Mutations in a minibinder against a BFN domain-containing protein

The binder covers a composite surface on a BFN domain-containing protein from Candidatus Tectomicrobia. It takes in an exposed β-strand edge, the adjoining face of the sheet, a nearby helix, and the short helices and loops toward the C-terminus. All structures and effects described here are computational predictions, assessed at the binding interface and not measured.

Target sequence: MRKVKIDAVLFDQSKGAAVVTLVEEDGERILPIFIGIPEGMTIFRELNRTASPRPLLHDLIQTILQGLHTRLEKVIVDAMSDTTFYARLYLRQHEALVVADARPSDAVALAIKFQAPIYVSEEVLEAAGRRADHAVPEETASRPPRPRREETSEEDIHSWLENLRPEDFADPQ

Starting binder sequence: SARLYRIMFIIKFLLSGPDIYVHADVEFLKDILKALKRLLKENSENKKLKKILEKAIKKVEKEIKERE

This is the structural model for those sequences.
């Protein structure tokens, strides 16, 4: 298990999707988790600690757990496959431990709200590392072959993006 | 370093489409902005890349302003 933190939330409004990136606290590996816009907005709101005039679902969950004297001890994110993730909430009430299944987006949002640690399995981080070596975001990897006679500047930009390396962003100073 | 990989990933994603927006802590957004401005300078002769980079810079600048 590797301890991670939230690095960024990105929204693709034209595709109606978001991604939350988790980064290894004591390492270099990044795990992108693709989610819906509503799930991304929930995480964004928790990161900004934005108050709402009405309790949202995760605010209600916090109120219920606090009323039951139950704390979120940790969250673990794991994978069913290369692109399918699940999470577990470790809930502590006195000496009792309850493990609940959750969507990764909900687990991350609750972890922020409760200030609980987030962990990711080593296997998930290794799989994500192999993906990062070969691709920009998944939508480009799944594209059909381009039509003949239309060699466009979009393919030039895609190639340029694929050739970017971490060293290209090093500050010369 | 982990920070350079993070910057690279965010920039690759941010530039992969026209309507992509990023939320991160302000210091990380400033690093992304600095990297975008350098890429713009290095690629100023490519008209399409320049336009895409300029749009991305404006989005990141707006996000920094809203977080401050």
């Amino acid at each position: 298990m590797r301890k991670v933190k939230i690095d960024a939330v990105l929204f693709d409004q034209s595709k109606g999707a978001a991604v939350v990136t988790l980064v290894e606290e004591d390492g270099e590996r990044i795990l992108p988790i693709f989610i819906g816009i509503p799930e991304g907005m929930t995480i964004f709101r928790e990161l900004n600690r934005t108050a709402s005039p009405r309790p949202l679902l995760h605010d209600l969950i916090q109120t219920i757990l606090q009323g039951l004297h139950t704390r979120l001890e940790k969250v673990i994110v794991d994978a069913m496959s290369d692109t399918t993730f699940y999470a577990r909430l470790y809930l502590r009430q006195h000496e009792a431990l309850v493990v609940a299944d959750a969507r990764p987006s909900d687990a991350v949002a609750l972890a922020i709200k409760f200030q609980a640690p987030i962990y990711v399995s080593e296997e998930v981080l290794e799989a994500a590392g192999r993906r990062a070596d070969h691709a920009v975001p998944e939508e480009t990897a799944s594209r059909p072959p381009r039509p003949r006679r239309e060699e466009t500047s979009e393919e030039d930009i895609h190639s340029w993006l694929e050739n970017l390396r971490p060293e290209d962003f090093a500050d010369p100073q | 370093s982990a920070r350079l990989y993070r910057i690279m990933f965010i920039i690759k994603f941010l530039l992969s489409g026209p309507d992509i927006y990023v939320h991160a802590d302000v210091e990380f957004l400033k690093d992304i902005l600095k990297a975008l401005k350098r890429l713009l300078k290095e690629n100023s002769e490519n008209k399409k890349l320049k336009k895409i980079l300029e749009k991305a810079i404006k989005k990141v600048e707006k996000e920094i302003k809203e977080r401050e």

The binder has 68 residues, forming three helices and a short strand. Its first helix lies between the target's sheet and C-terminal segment, and its strand pairs with the backbone of target Val9, Phe11 and Gln13. Each candidate is made by mutating the incumbent, the best binder so far, and is compared with it.

1. In comparison to the incumbent, the binder carrying Y21I and H23G shows a predicted loss of affinity. In the starting binder, strand residues Tyr21 and His23 hydrogen-bond through their backbones to target Phe11 and Val9, and their side chains meet target Gln13, Phe11 and Phe44. The candidate yields no reliable binding pose. Glycine favors strands poorly and offers no side chain, which may undermine the pairing.

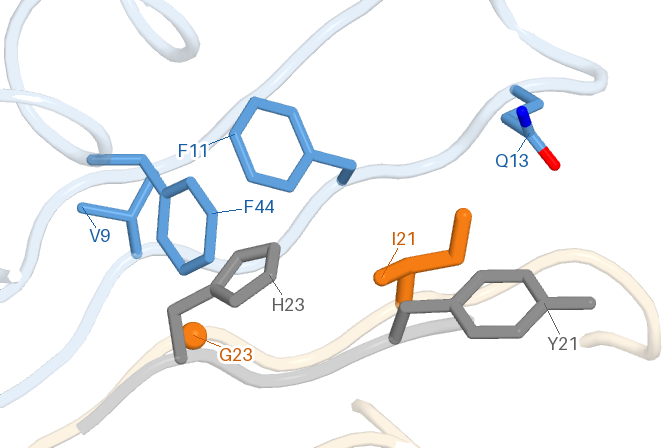
Y21I and H23G beside target Val9, Phe11, Gln13 and Phe44, with old side chains gray, new ones orange and target residues blue. The close-ups each come from a single predicted structure, whose polar contacts are dashed; the text follows the consensus of the predictions, so the two can differ.

2. Carrying A24M and F28L, the modelled complex appears less stable than the incumbent's. Met24, just past the strand, touches target Ala8 as alanine does. In the second helix, Phe28 rests against target Asp7, which the smaller leucine hardly reaches. Binder Arg6 also loses packing against Asp7, and wider sheet contact by binder Phe9 apparently does not compensate.

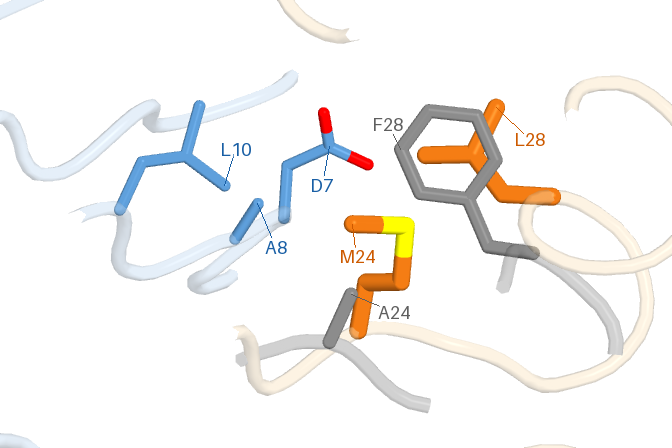
A24M and F28L near target Asp7, Ala8 and Leu10.

3. Given M8A, Y21I and H23G, the model would expect diminished binding. Met8, in the first helix, normally lies against target Arg165, Pro166 and Phe169. Again no dependable pose emerges. The strand mutations give that result without M8A, so this candidate says little about position 8.

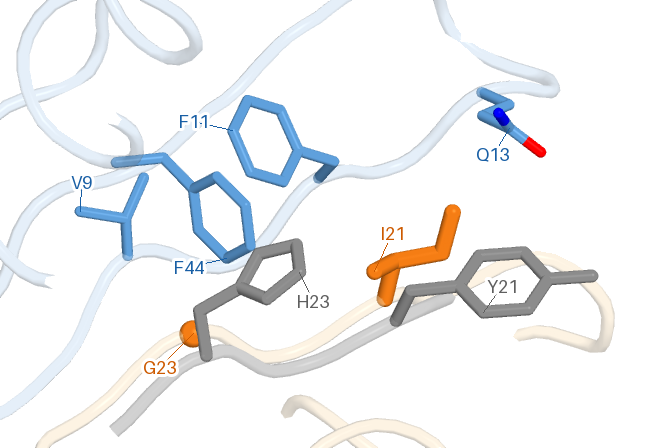
Y21I and H23G with target Val9, Phe11, Gln13 and Phe44.

4. Put simply, F13M and R38K are predicted to leave the binder sticking about as tightly as before. Met13 preserves the first helix's hydrophobic contact with target Leu10 and Val19. Lys38 keeps arginine's hydrogen bond to the backbone of target Asp168 but gives up contact with Phe169 and Ala170. These conservative mutations seem tolerated together, and the incumbent stays.

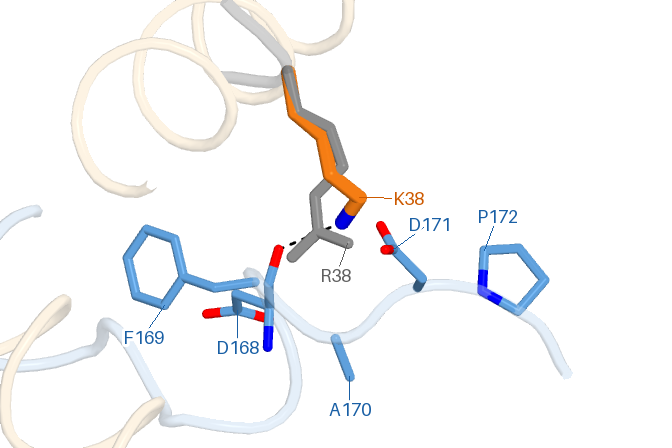
R38K beside the target segment from Asp168 to Pro172.

5. The binder carrying S1A and F28Y shows lower predicted affinity than the incumbent. Ser1 only grazes target Glu28, and alanine makes no steady contact. Tyr28 retains the ring's contact with target Asp7 and adds a hydrogen bond to it. Elsewhere, binder Arg38 gains a salt bridge to target Asp171, but binder Arg6 approaches the like charge of target Lys5 and binder Ile11 leaves target Phe169. These costs may outweigh the new polar bonds.

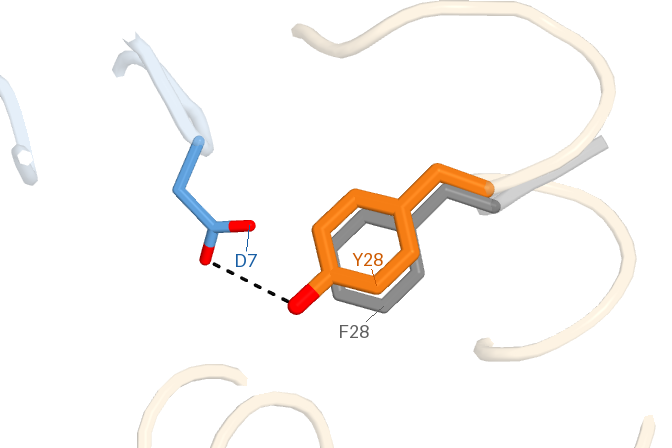
F28Y next to target Asp7.

6. With E63D and R67I, the complex appears less stable in the model. Both positions lie late in the third helix. Glu63 brushes target Phe44, while the shorter aspartate has no lasting contact. Arg67 hydrogen-bonds to target Asn48, whereas isoleucine only skims Asn48 and Phe44. Losing that bond is a plausible cause.

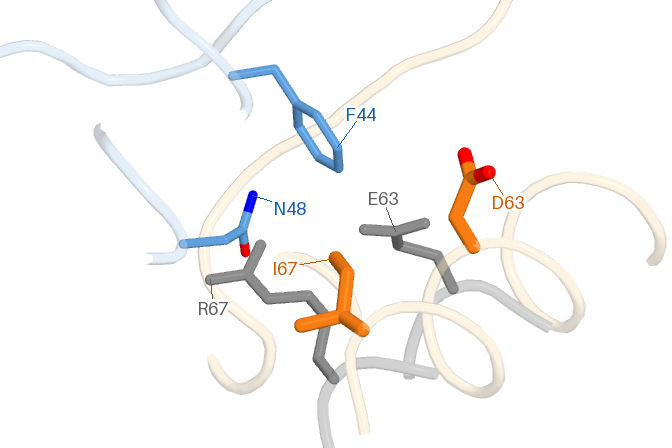
R67I and E63D near target Phe44 and Asn48.

7. Given L4G and P18E, the model would expect improved binding. Leu4, early in the first helix, lies against target Pro166, Phe169 and Ala170, which glycine scarcely touches. Loop position 18 has no steady target contact with either residue. Binder Met8 now reaches target Leu164, and binder Phe9 reaches Leu10 and Val19, although binder Lys12 loses its hydrogen bond to Leu164. Removing bulk may let the helix settle differently, but neither mutation is isolated. This candidate becomes the incumbent.

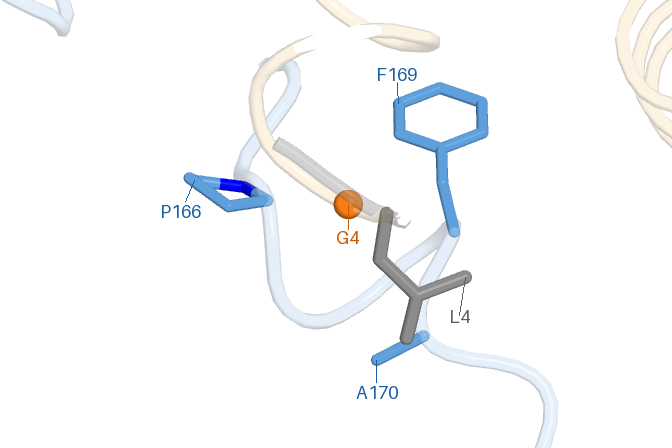
L4G facing target Pro166, Phe169 and Ala170.

8. D19N and Y21F are predicted to make the binder stick less tightly. Asn19 keeps aspartate's backbone hydrogen bond and packing with target Gln13. Phe21 likewise keeps tyrosine's backbone bond to target Phe11 and its contacts with Phe11 and Phe44. A charge and a hydroxyl are removed, but the unchanged contacts do not explain the decline.

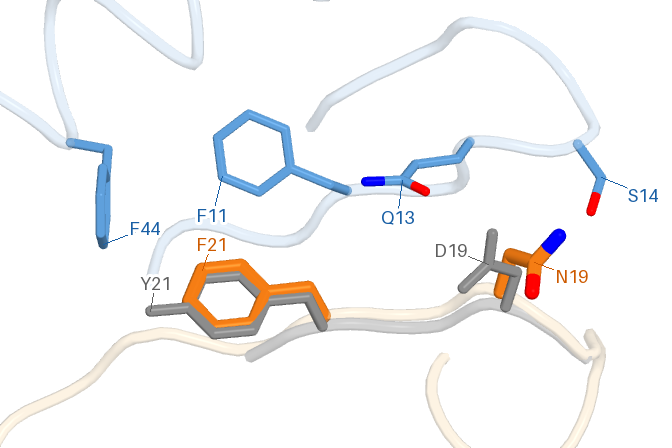
Y21F and D19N with target Phe11, Gln13, Ser14 and Phe44.

9. In comparison to the incumbent, the binder carrying Y5E, H23F and I52M shows a predicted gain in affinity. Glu5, in the first helix, stays on target Pro166 and exchanges Ala132 for Ile30. Phe23 preserves the backbone bond to target Val9 and the contact with Phe44, trading histidine's Leu47 contact and Asn48 hydrogen bond for packing against Phe11. A nonpolar ring plausibly suits these aromatic neighbors. Met52, in the third helix, touches target Ile157 as isoleucine does. The credit cannot be divided, and all three mutations are carried forward.

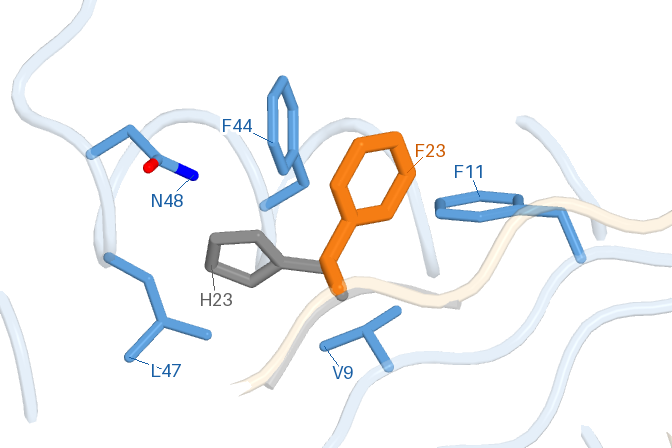
H23F among target Val9, Phe11, Phe44, Leu47 and Asn48.

10. Carrying A2S and Y21F, the predicted complex appears less stable than the incumbent's. Ser2 touches target Glu28 as alanine does. Phe21 stays paired with target Phe11, but its side chain exchanges Gln13 for Phe44. Binder Phe23 shifts from target Phe11 toward Leu47 and Asn48, and binder Glu5 loses target Ile30. These modest rearrangements offer no clear cause.

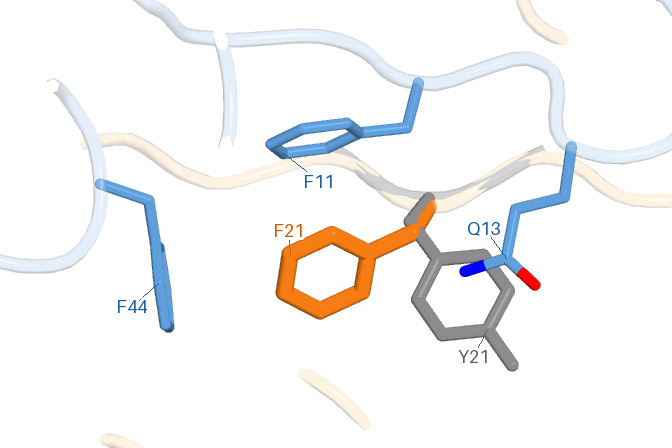
Y21F beside target Phe11, Gln13 and Phe44.

11. Given E5Y, I20F and N43F, the model would expect weaker binding. Tyr5 keeps target Pro166 but loses Ile30, and Phe20 meets target Asp12 just as isoleucine does. Phe43, in the second helix, adds target Arg146 and Pro147 to the existing Trp160 contact. Despite this and new polar bonds elsewhere, binder Phe9 leaves target Ile30 and binder Leu15 leaves Trp160. The added rings may disturb the seating of the first helix.

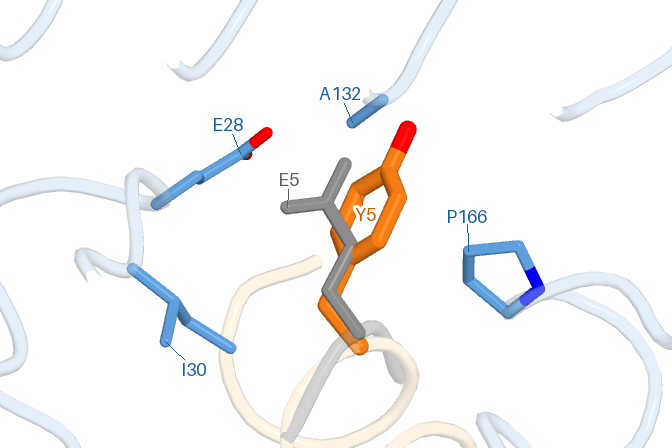
E5Y near target Glu28, Ile30, Ala132 and Pro166.

12. Put simply, M8A, F9Y and F23H are predicted to loosen the binder's hold. Ala8 still touches target Pro166 and Phe169 but lacks methionine's reach to Leu164 and Arg165. Tyr9 brings a hydroxyl to a largely nonpolar patch of the sheet and loses target Val19. His23 regains target Leu47 and the hydrogen bond to Asn48 while giving up Phe11. Reduced hydrophobic packing is a reasonable explanation, though no single mutation can be blamed.

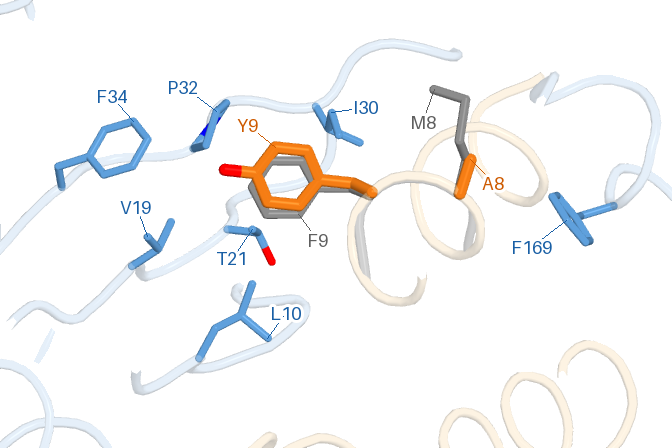
F9Y and M8A with target Leu10, Val19, Thr21, Ile30, Pro32, Phe34 and Phe169.

13. Relative to the incumbent, the binder carrying E5Y, S16E and F28R shows a large predicted loss of affinity. Tyr5 adds target Ala132 to Ile30 and Pro166, while binder Phe9 again loses Ile30. Ser16 lightly touches target Lys15, whereas glutamate lies against the nonpolar Leu161. Arg28 replaces ring packing with a salt bridge to target Asp7, already the partner of binder Arg6. Charges placed beside a leucine and near another arginine may cost more than the bridge returns.

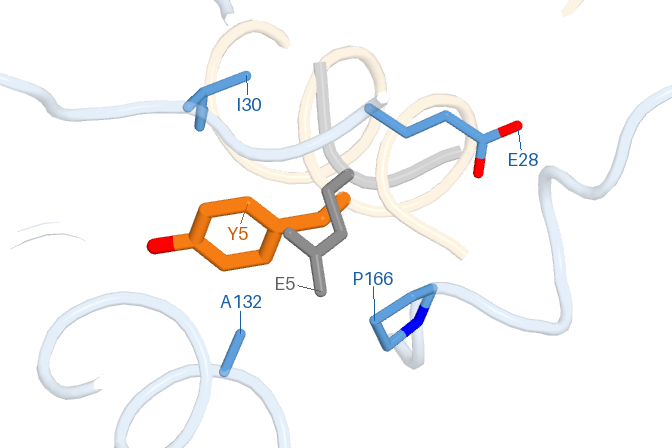
E5Y with target Glu28, Ile30, Ala132 and Pro166.

14. With F28L and L53I, the modelled complex appears less stable. Leu28 again falls almost out of reach of target Asp7. Ile53, in the third helix, grazes target Trp160, where leucine has no steady contact. Binder Arg3 also loses hydrogen bonds to the backbone of target Phe169 and Ala170. Leucine, tyrosine and arginine at position 28 all accompany weaker predictions, suggesting a preference for phenylalanine, though each comes with other mutations.

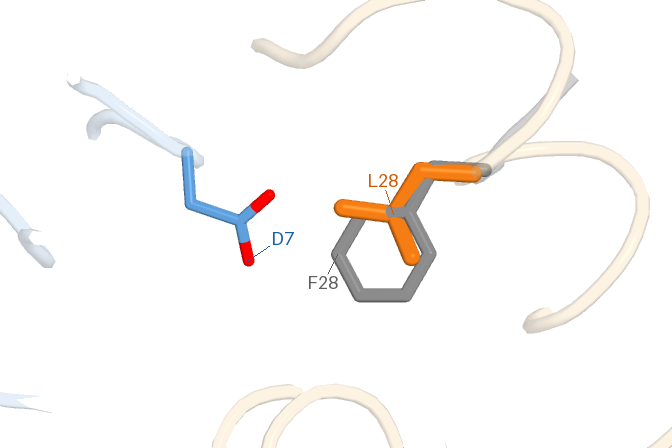
F28L beside target Asp7.

15. Given I32V and K59I, the model would expect stronger binding. Neither position, in the second and third helices respectively, contacts the target steadily before or after. Binder Ser16 gains a backbone hydrogen bond to target Lys15, and binder Phe23 moves from target Phe11 toward Leu47 and Asn48. Binder Phe28 loses target Asp7, so that contact is apparently dispensable. The benefit is probably indirect, perhaps through the binder's own helix packing. This candidate becomes the incumbent.

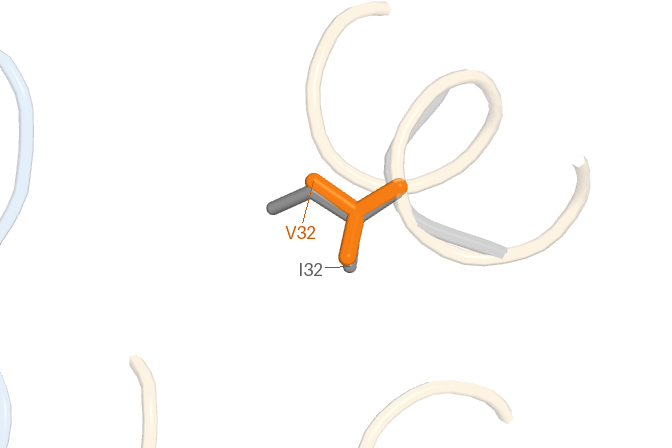
I32V, with no target residue close enough to be drawn.

16. R6H, K12M and L49N are predicted to make the binder stick far less tightly. His6 hydrogen-bonds to target Asp7 and Thr21 but forfeits arginine's salt bridge to Asp7. Met12 touches target Leu161 but cannot donate lysine's hydrogen bond to its backbone. Asn49, in the third helix, largely abandons target Trp160, which leucine covers. Each mutation removes a chemically well-matched interaction, and any or all may contribute.

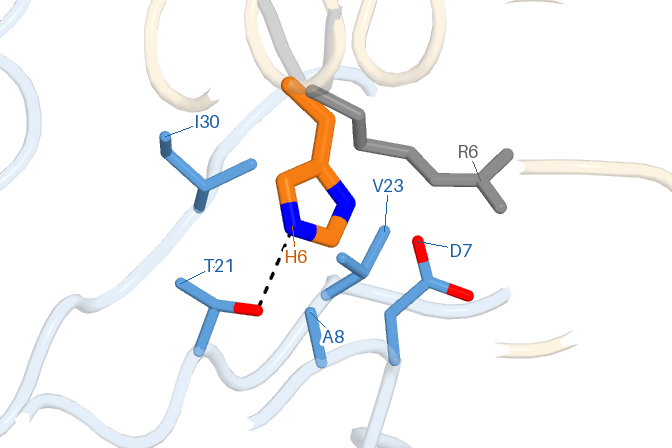
R6H among target Asp7, Ala8, Thr21, Val23 and Ile30.

17. Compared with the incumbent, the binder carrying D19Y, I20F and F23G shows a large drop in predicted affinity. In the incumbent, Asp19 and Phe23 form backbone bonds to target Gln13 and Val9, Ile20 touches target Asp12, and the Phe23 ring meets target Phe44, Leu47 and Asn48. The candidate cannot be placed on the target with confidence. Every candidate with this result has glycine at position 23, which implicates it without isolating it.

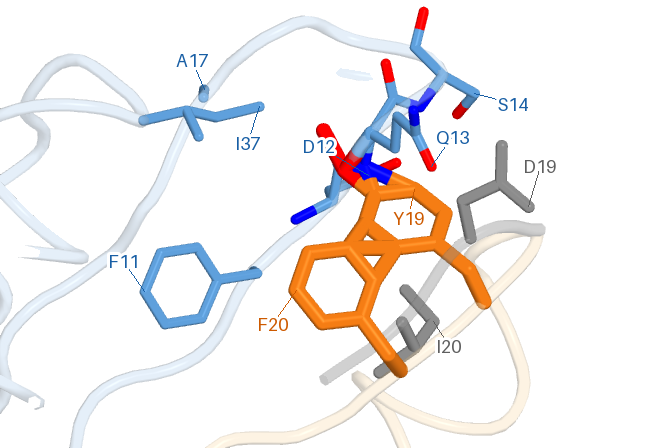
D19Y and I20F near target Phe11, Asp12, Gln13, Ser14, Ala17 and Ile37.

18. Carrying A2S and Y21F, the predicted complex appears about as stable as the incumbent's. Ser2 still touches target Glu28 but loses alanine's backbone hydrogen bond to it. Phe21 stays paired with target Phe11 and adds Phe44, while binder Glu5 loses target Ile30. The same pair is unfavorable in candidate 10, so its effect seems to depend on the surrounding sequence. The incumbent is retained.

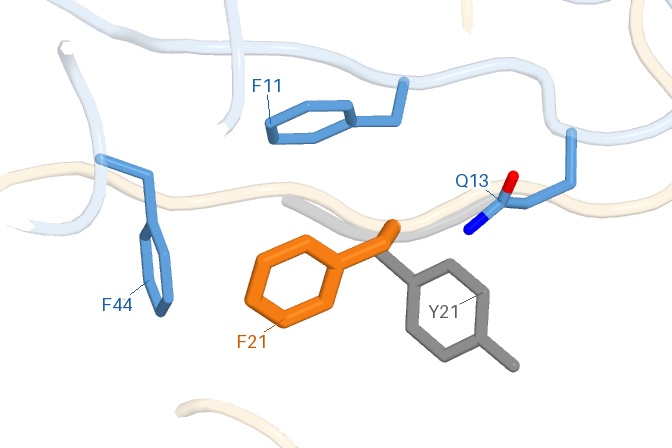
Y21F with target Phe11, Gln13 and Phe44.

The best design overall is candidate 15, which combines L4G, Y5E, P18E, H23F, I32V, I52M and K59I. It is predicted to bind far better than the starting binder, and its interface is modelled with confidence.

Final binder sequence: SARGERIMFIIKFLLSGEDIYVFADVEFLKDVLKALKRLLKENSENKKLKKMLEKAIKIVEKEIKERE

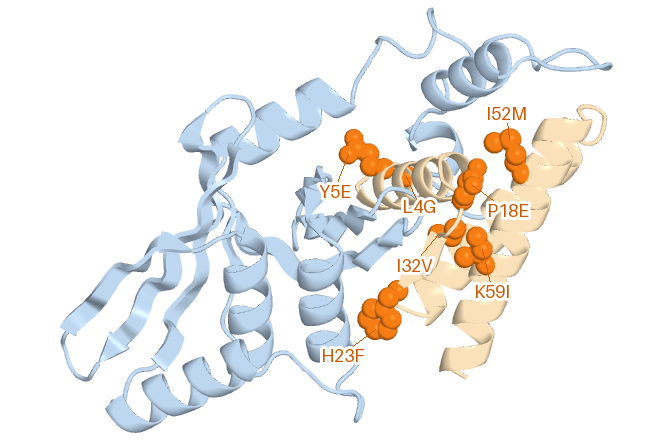
The final complex, with the target pale blue, the binder pale orange and side chains that differ from the start as orange spheres.

The predictions favor a binder that pairs with the target's strand edge through positions 19, 21 and 23, with an aromatic side chain at 23 against target Phe44. Phenylalanine there belongs to the best design, and exchanging Tyr21 for phenylalanine brings no predicted gain. The first helix supplies much of the hydrophobic contact, with Phe9 and Phe13 on the sheet around target Leu10 and Val19, and Ile7, Met8 and Ile11 on target Phe169. Methionine appears acceptable at 13. Binder Leu15, Leu39 and Leu49 cover target Trp160, and Met52 meets target Ile157.

The favored polar groups are binder Arg6 opposite target Asp7, and long, basic side chains at 12 and 38 that hydrogen-bond to the backbone of target Leu161 and Asp168. Glycine at 4 and glutamate at 5 accompany predicted gains despite replacing bulkier residues, as do mutations away from the interface.

Because the mutations come in groups, these preferences remain inferences. The predictions argue against glycine in the strand, replacing Phe28, and shrinking or adding polarity to the side chains at 8, 9 and 49. They also show that an added hydrogen bond or salt bridge need not improve computed binding when packing is lost elsewhere.